Student: What surface does this nanobody cover on its target, a BrnT family toxin from Pseudomonadota?

The target sequence is: MQIEFDPVKDALNIKNHGLTLAMAKSLEFDLLISHADTTRHDYFELRMIGFAPIGQTVYCVVFVEREDDVMRVISLREATNVHVQQGHPKA

The starting binder is: EVQLVESGGGLVQPGRSLTLSCAASGFFLSLNGLGWYRQAPGKQRELVAAIKGVRPTYADSVKGRFTISRDNAKNSIYLQMNSLRPEDTALYYCAALSAVTVRLYWGQGTQVTVSS

A model of the two together, with the target as the first chain:
Amino acid sequence: MQIEFDPVKDALNIKNHGLTLAMAKSLEFDLLISHADTTRHDYFELRMIGFAPIGQTVYCVVFVEREDDVMRVISLREATNVHVQQGHPKA
Amino acid sequence: EVQLVESGGGLVQPGRSLTLSCAASGFFLSLNGLGWYRQAPGKQRELVAAIKGVRPTYADSVKGRFTISRDNAKNSIYLQMNSLRPEDTALYYCAALSAVTVRLYWGQGTQVTVSS
């Protein structure tokens, strides 16, 4: 898996979450589960929300799939933080 | 509650085979990313095999010797370990990443020791 990212987004991710986007290289992609981000409508670019571990900790990665094994990473954070903050879905 | 229970570990001689089992309760494995990890003394825990849907993947160190499989009717996954080597000695953990809870669940581990 090849990882790319915008340096501006990387700086924001460090400020907001304490994580570099380059850390996405350490995700266990063989366990990655993901779905399309249905809250965004960009008909030329589909954002994905994925979950995968690094070690024993699950992370949430927002990304766009590029051609053949390229992932453009938009944000990276611990999944527990996303799970708590989003506090959803309706039962 | 969610539980993963490994079994099938033991002491075996080099070159022999062993089958590990992992039974899940409290959720369905069919909805998840599933894997086997191992942790040798003084080493970090490493993913050795994973299965997502029907697609297995393997670490290079076990490719061709280990086979992961899933039985949805029994809510279980398995690791067939052939041609075992002393360096395969480790505590083996079943792991599941749940699509429902977005949590990584672990079993307590089963010890595999490969020694003369």
């Amino acid at each position: 898996m090849q990882i790319e990212f915008d340096p501006v987004k990387d700086a924001l991710n460090i400020k907001n979450h304490g994580l570099t986007l380059a850390m996405a290289k350490s995700l266990e992609f063989d366990l990655l589960i993901s779905h399309a981000d249905t809250t965004r409508h960009d008909y030329f670019e589909l954002r994905m929300i994925g979950f995968a571990p690094i070690g024993q900790t699950v992370y949430c990665v927002v990304f766009v799939e590029r051609e053949d094994d390229v992932m453009r990473v938009i944000s990276l954070r611990e999944a527990t933080n996303v799970h708590v903050q989003q506090g959803h879905p309706k039962a | 509650e969610v539980q993963l229970v490994e079994s099938g570990g033991g002491l075996v001689q080099p070159g022999r085979s062993l089958t590990l089992s992992c039974a899940a309760s409290g959720f369905f494995l069919s909805l998840n990313g599933l894997g086997w990890y191992r942790q040798a003394p003084g080493k970090q825990r490493e993913l050795v095999a994973a299965i997502k849907g029907v697609r297995p993947t393997y670490a290079d160190s076990v490719k061709g010797r280990f086979t992961i499989s899933r039985d949805n009717a029994k809510n279980s996954i398995y690791l067939q370990m052939n041609s075992l080597r002393p360096e395969d000695t480790a505590l083996y953990y079943c792991a599941a990443l749940s699509a429902v809870t977005v949590r990584l669940y672990w079993g307590q581990g089963t010890q595999v020791t490969v020694s003369s």

Tutor: It covers a largely hydrophobic patch, formed by the target's strand residues I33, F51, P53 and V58, together with the loop from E28 to L32 and another loop residue, Q56. The binder's CDR3 lies over the strands, while CDR2 and several framework residues meet the loops. All structures and binding effects here are computed rather than measured.

Student: Following T57S, how does the binder compare with the starting design?

Tutor: It is predicted to bind comparably, so the start remains the running best. In CDR2, T57 rests against the target's D30 and hydrogen-bonds to it. Serine does both, suggesting that threonine's methyl group is dispensable. The binder's K52 also gains a hydrogen bond to the backbone of target F29, without evident benefit.

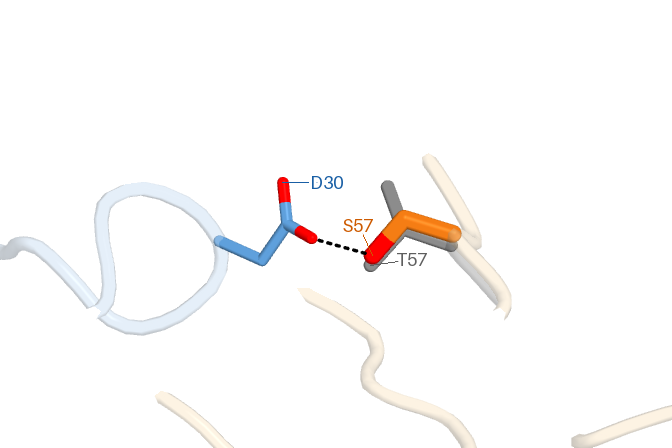
T57S beside target D30, with the old side chain gray, the new one orange and the target's residues blue. Each close-up shows one of several predicted models, with close polar atoms joined by dashes; the text goes by what most predictions agree on, which may be fewer bonds.

Student: Does the V102I variant retain less affinity than the running best?

Tutor: No, its predicted affinity is about the same, and the change is not kept. Valine and isoleucine at this CDR3 position both lie against the target's F51. Either branched hydrocarbon suits an aromatic surface, and the extra carbon seems to add little.

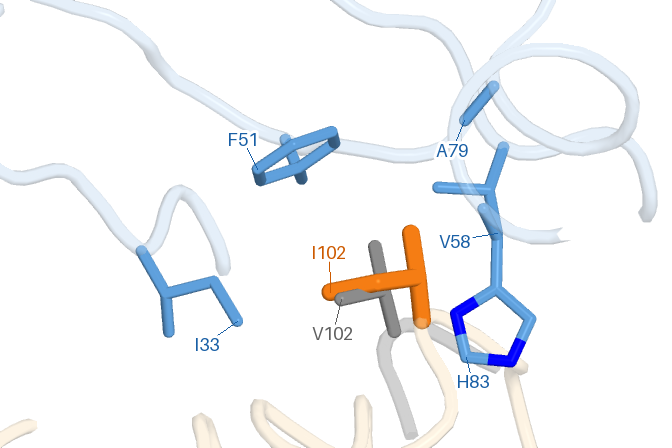
V102I with target I33, F51, V58, A79 and H83.

Student: What is the net effect of making K52Y, T57N and R103L together?

Tutor: A large predicted loss in binding, so all three are dropped. Beforehand, K52 in CDR2 hydrogen-bonds to the backbone of target L32, T57 bonds to target D30, and R103 in CDR3 grazes target V58. The variant cannot be placed reliably, so its contacts are unknown. Disrupting CDR2's hydrogen bonds is a plausible cause, but this round isolates no single change.

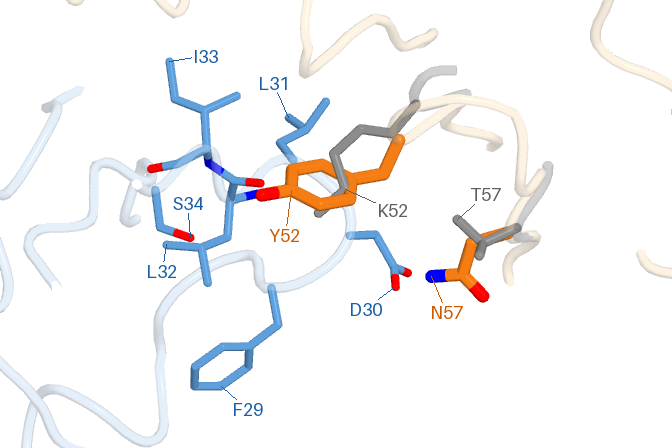
K52Y and T57N beside the target stretch from F29 to S34.

Student: If the running best acquires R103P, which way would binding move?

Tutor: Most likely far downward in the prediction, so arginine stays. It makes only glancing contact with target V58, yet the proline variant has no dependable position on the target. Proline restricts the backbone and removes an amide hydrogen, so it may distort the stretch carrying the binder's V102 and L104.

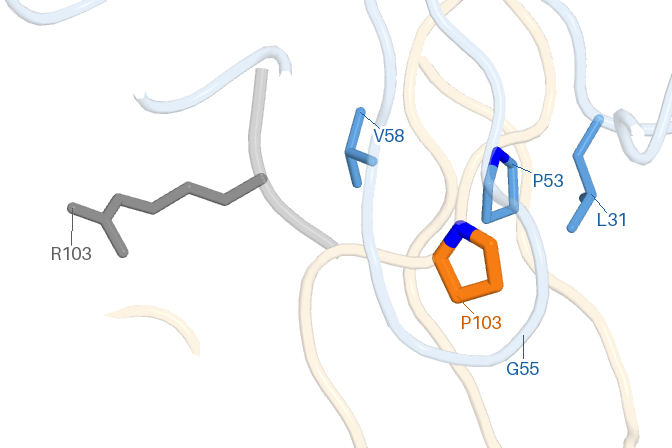
R103P with target L31, P53, G55 and V58.

Student: Would you categorise K52R as affinity-enhancing, affinity-reducing or affinity-neutral?

Tutor: Affinity-reducing in the model, and lysine is retained. K52 donates a hydrogen bond to the backbone of target L32, while arginine's placement is uncertain. Both are positive, so charge alone seems insufficient. Lysine's reach and compact tip may fit this loop better.

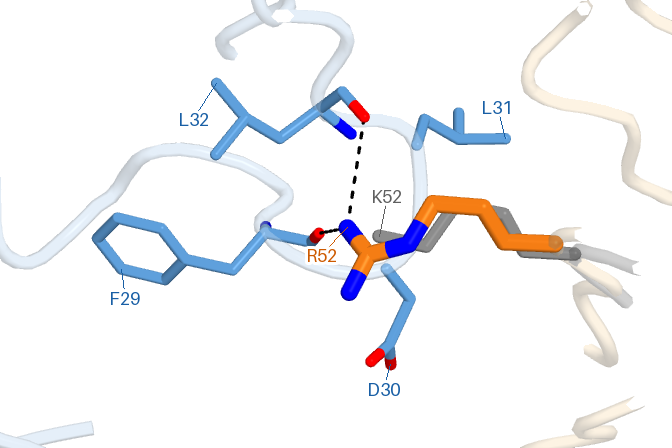
K52R beside target F29, D30, L31 and L32.

Student: Is A50V harmful or helpful to the complex?

Tutor: It is predicted to be very harmful and is discarded. A50 in CDR2 sits against target D30, and with valine no convincing arrangement emerges. There is probably room for a methyl group here but not for a branched side chain.

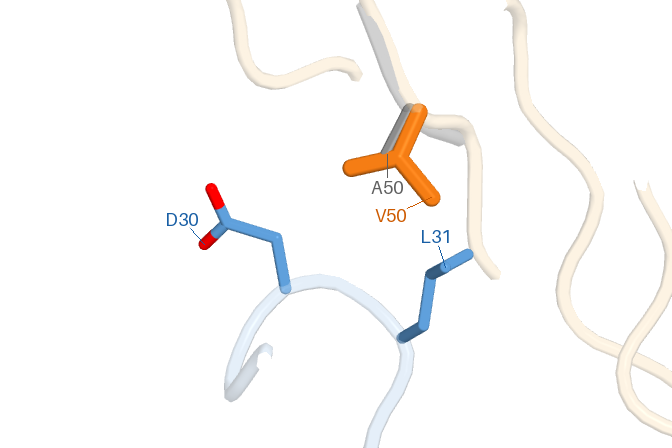
A50V beside target D30 and L31.

Student: Following K52L, L97V and V102D, how does binding compare with the running best?

Tutor: It is predicted to be far worse, so none is carried forward. Originally K52 bonds to the backbone of target L32, L97 in CDR3 nestles among target I33, F51 and V58, and V102 meets target F51. The new contacts cannot be established. Leucine cannot make lysine's side-chain hydrogen bond, valine shortens the reach at 97, and aspartate brings charge to a hydrophobic surface. Any of these could contribute.

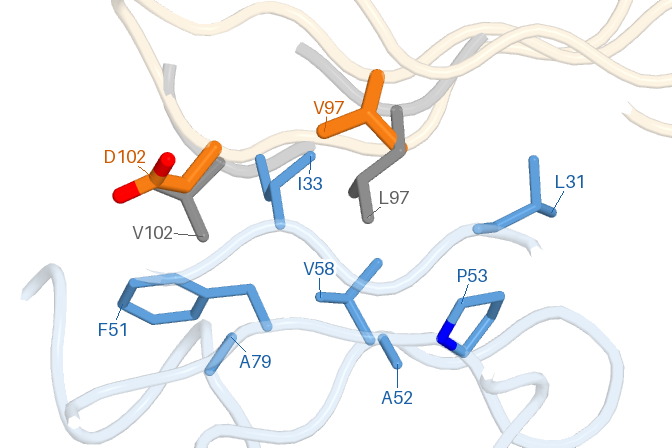
L97V and V102D with target residues including I33, F51 and V58.

Student: Does the variant with T57S, V100E and V102I retain less affinity than the running best?

Tutor: No, it is predicted to hold more, and it becomes the running best. S57 preserves the hydrogen bond to target D30, and I102 now reaches target H83 as well as F51. Position 100 in CDR3 has no lasting target contact as either valine or glutamate. T57S and V102I are each neutral alone, which points to V100E or to the combination, but V100E is not tested separately.

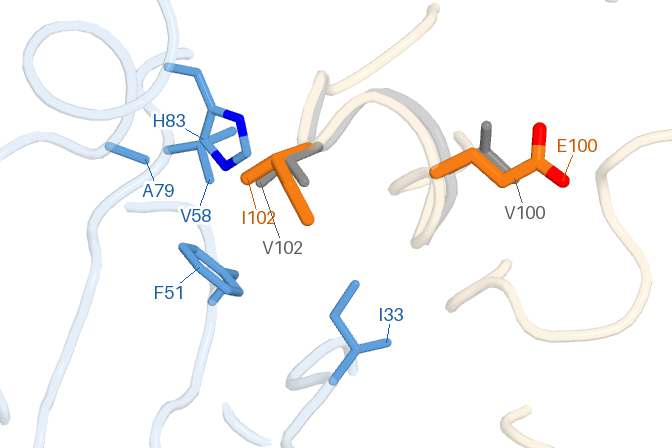
V102I and V100E with target residues including F51 and H83.

Student: What is the net effect when this running best takes on L104Y?

Tutor: A large loss in predicted binding, so leucine stays. L104 in CDR3 fits against target P53 and Q56, whereas the tyrosine variant has no trustworthy placement. Its long, rigid ring and polar tip may not fit the space that leucine occupies.

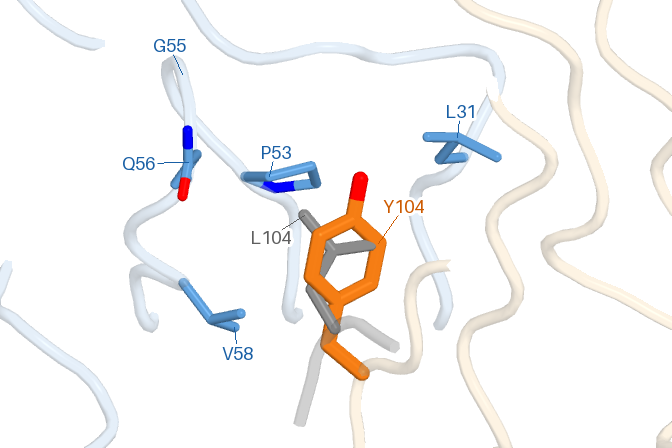
L104Y with target L31, P53, G55, Q56 and V58.

Student: Supposing the running best acquires R103Q, where would binding go?

Tutor: Probably nowhere; the prediction stays flat and the change is not adopted. R103 only brushes target V58, P89 and K90, and glutamine makes no persistent contact. The arginine side chain thus appears dispensable, which supports a backbone explanation for the earlier proline result.

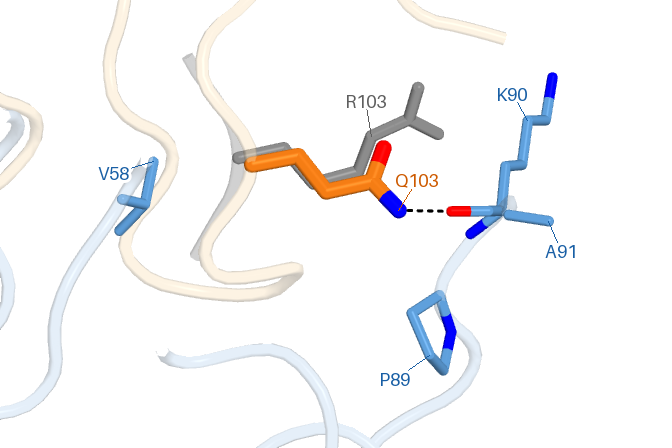
R103Q with target V58, P89, K90 and A91.

Student: How would you categorise G33P: enhancing, reducing or neutral for affinity?

Tutor: Affinity-enhancing, as modelled, and it joins the running best. The binder's G33 in CDR1 hardly reaches the target's L31 and I33, while proline settles against both. Its ring probably supplies hydrophobic surface that glycine lacks, and it may also steady the loop.

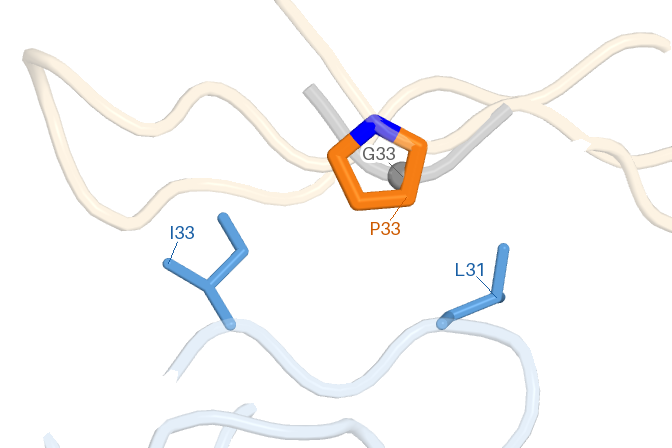
Binder change G33P beside target L31 and I33.

Student: With that proline in place, is L104Y harmful or helpful?

Tutor: Very harmful again in the prediction, and it is left out. Leucine still lies against target P53 and Q56, and tyrosine again leaves the complex poorly defined. Seeing this in both backgrounds suggests a local problem of fit.

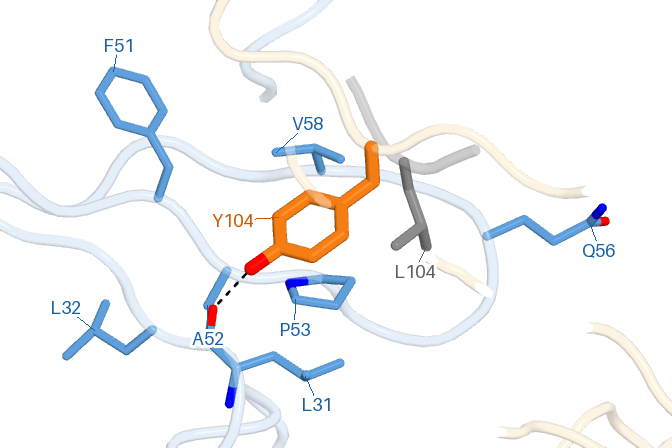
L104Y with target residues including F51, P53, Q56 and V58.

Student: Following A99Y, how does the binder compare with the running best?

Tutor: It is expected to bind comparably, so alanine remains. A99 in CDR3 lightly touches target I33, while tyrosine makes fuller contact with it and reaches target P89. The contacts do not explain why this brings no gain, but they show that touching more surface need not improve a design.

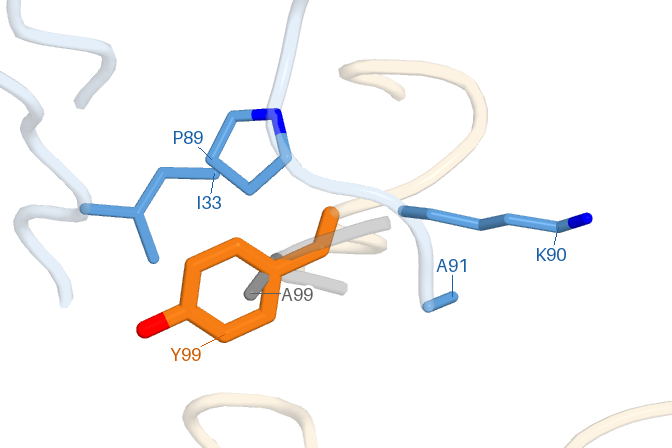
A99Y with target I33, P89, K90 and A91.

Student: Does the L29V variant retain less affinity than the running best?

Tutor: No, its computed affinity is higher, making it the new running best. Neither leucine nor valine at this CDR1 position keeps contact with the target, so the interface does not explain the gain. An effect on the loop's own shape is possible, but that is conjecture.

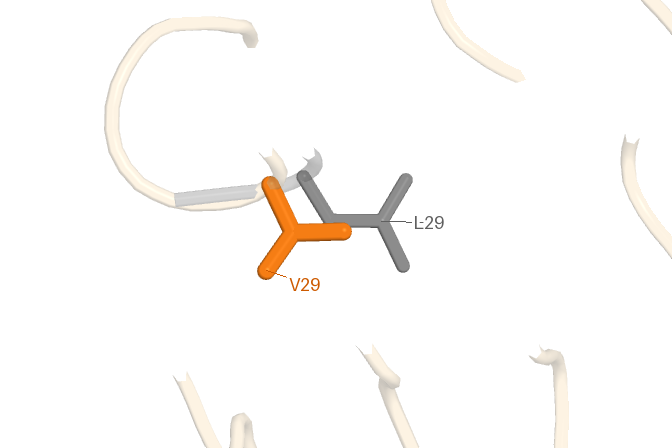
L29V in the binder, with no target residue near enough to be drawn.

Student: What is the net effect of E100D on binding?

Tutor: No net effect is predicted, and glutamate stays. Neither residue engages the target consistently. The change shortens the side chain while keeping its negative charge, so the exact length seems unimportant.

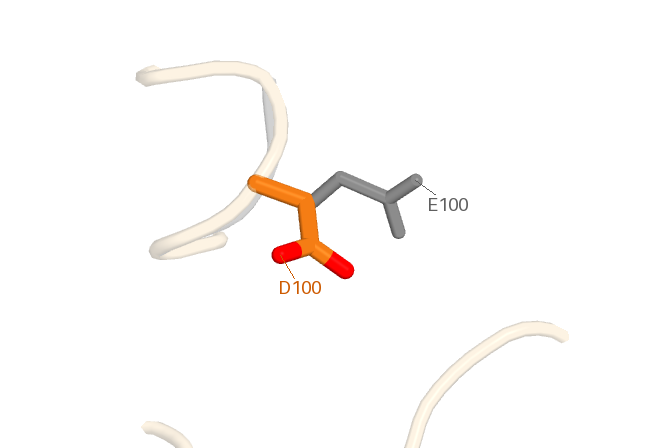
E100D in the binder, with no target residue near enough to be drawn.

Student: If the running best acquires L97W, in which direction would binding move?

Tutor: Sharply downward, the model suggests, so the change is rejected. In the running best, L97 is tucked against target I33 and V58. With tryptophan, no reliable bound arrangement is found. Its double ring is probably too bulky for this spot, however well its hydrophobic character suits the surface.

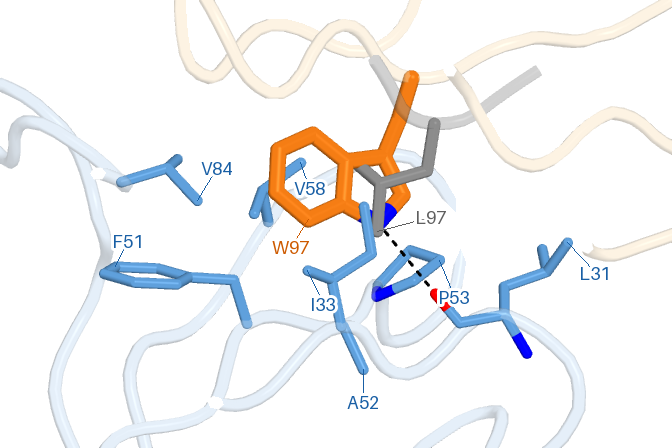
L97W with target residues including I33, F51 and V58.

Student: Taken together, are S57Y, I102W and L104Q affinity-enhancing, affinity-reducing or affinity-neutral?

Tutor: Strongly affinity-reducing by prediction, so the running best stands. Beforehand, S57 hydrogen-bonds to target D30, I102 leans on target F51, and L104 meets target P53 and Q56. The variant's contacts are unresolved. Large rings may crowd positions 57 and 102, and glutamine may weaken hydrophobic packing at 104, but their effects cannot be separated.

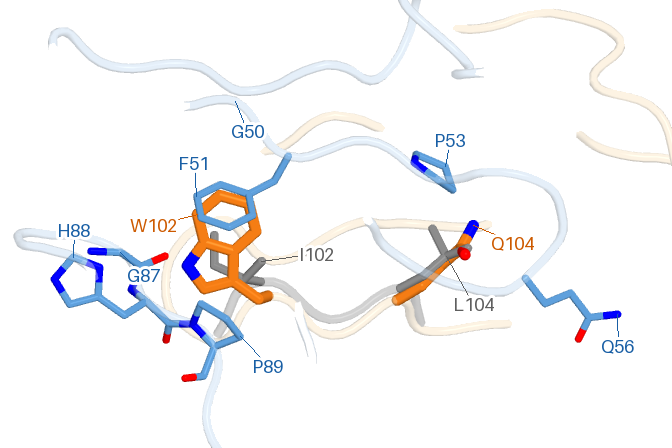
I102W and L104Q with target residues including F51, P53 and Q56.

Student: Which design is best overall?

Tutor: The one carrying L29V, G33P, T57S, V100E and V102I. It is predicted to bind far better than the start, and its interface is modelled with confidence.

Its sequence is: EVQLVESGGGLVQPGRSLTLSCAASGFFVSLNPLGWYRQAPGKQRELVAAIKGVRPSYADSVKGRFTISRDNAKNSIYLQMNSLRPEDTALYYCAALSAETIRLYWGQGTQVTVSS

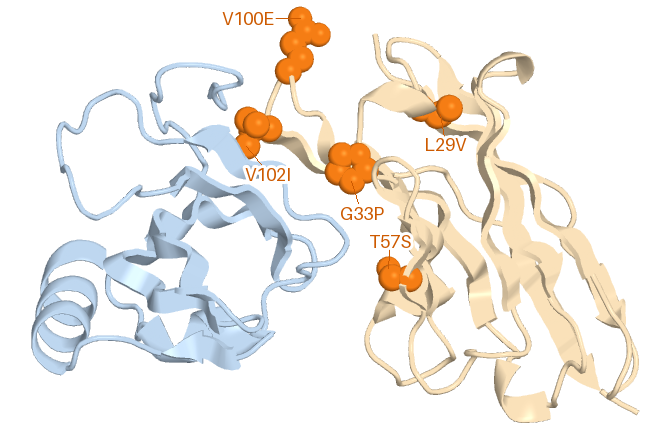
The whole final complex, with the target pale blue, the binder pale orange and the side chains that differ from the start as orange spheres.

Student: What does this target want from a binder?

Tutor: The predictions favor moderately sized hydrophobic side chains over its strands: the binder's L97 against target I33 and V58, isoleucine or valine at 102 against target F51, and L104 against target P53 and Q56. They also favor proline at binder position 33, covering target L31 and I33.

Along the target's loop, they favor a small A50 and a hydroxyl-bearing serine or threonine at 57, both beside target D30, with the binder's K52 bonding to the backbone of target F29 and L32. The framework completes the interface, with Y37 on target L31, L47 on target E28 and L31, and W106 on target Q56, though no alternatives are tested there. Away from the contacts, the favored binder has V29 and an acidic residue at 100, for reasons that remain unclear.

The predictions tolerate tyrosine at binder position 99 and glutamine at 103. They argue against extra bulk at 50, large aromatic rings at 97 or 104, arginine in place of K52, and proline at 103.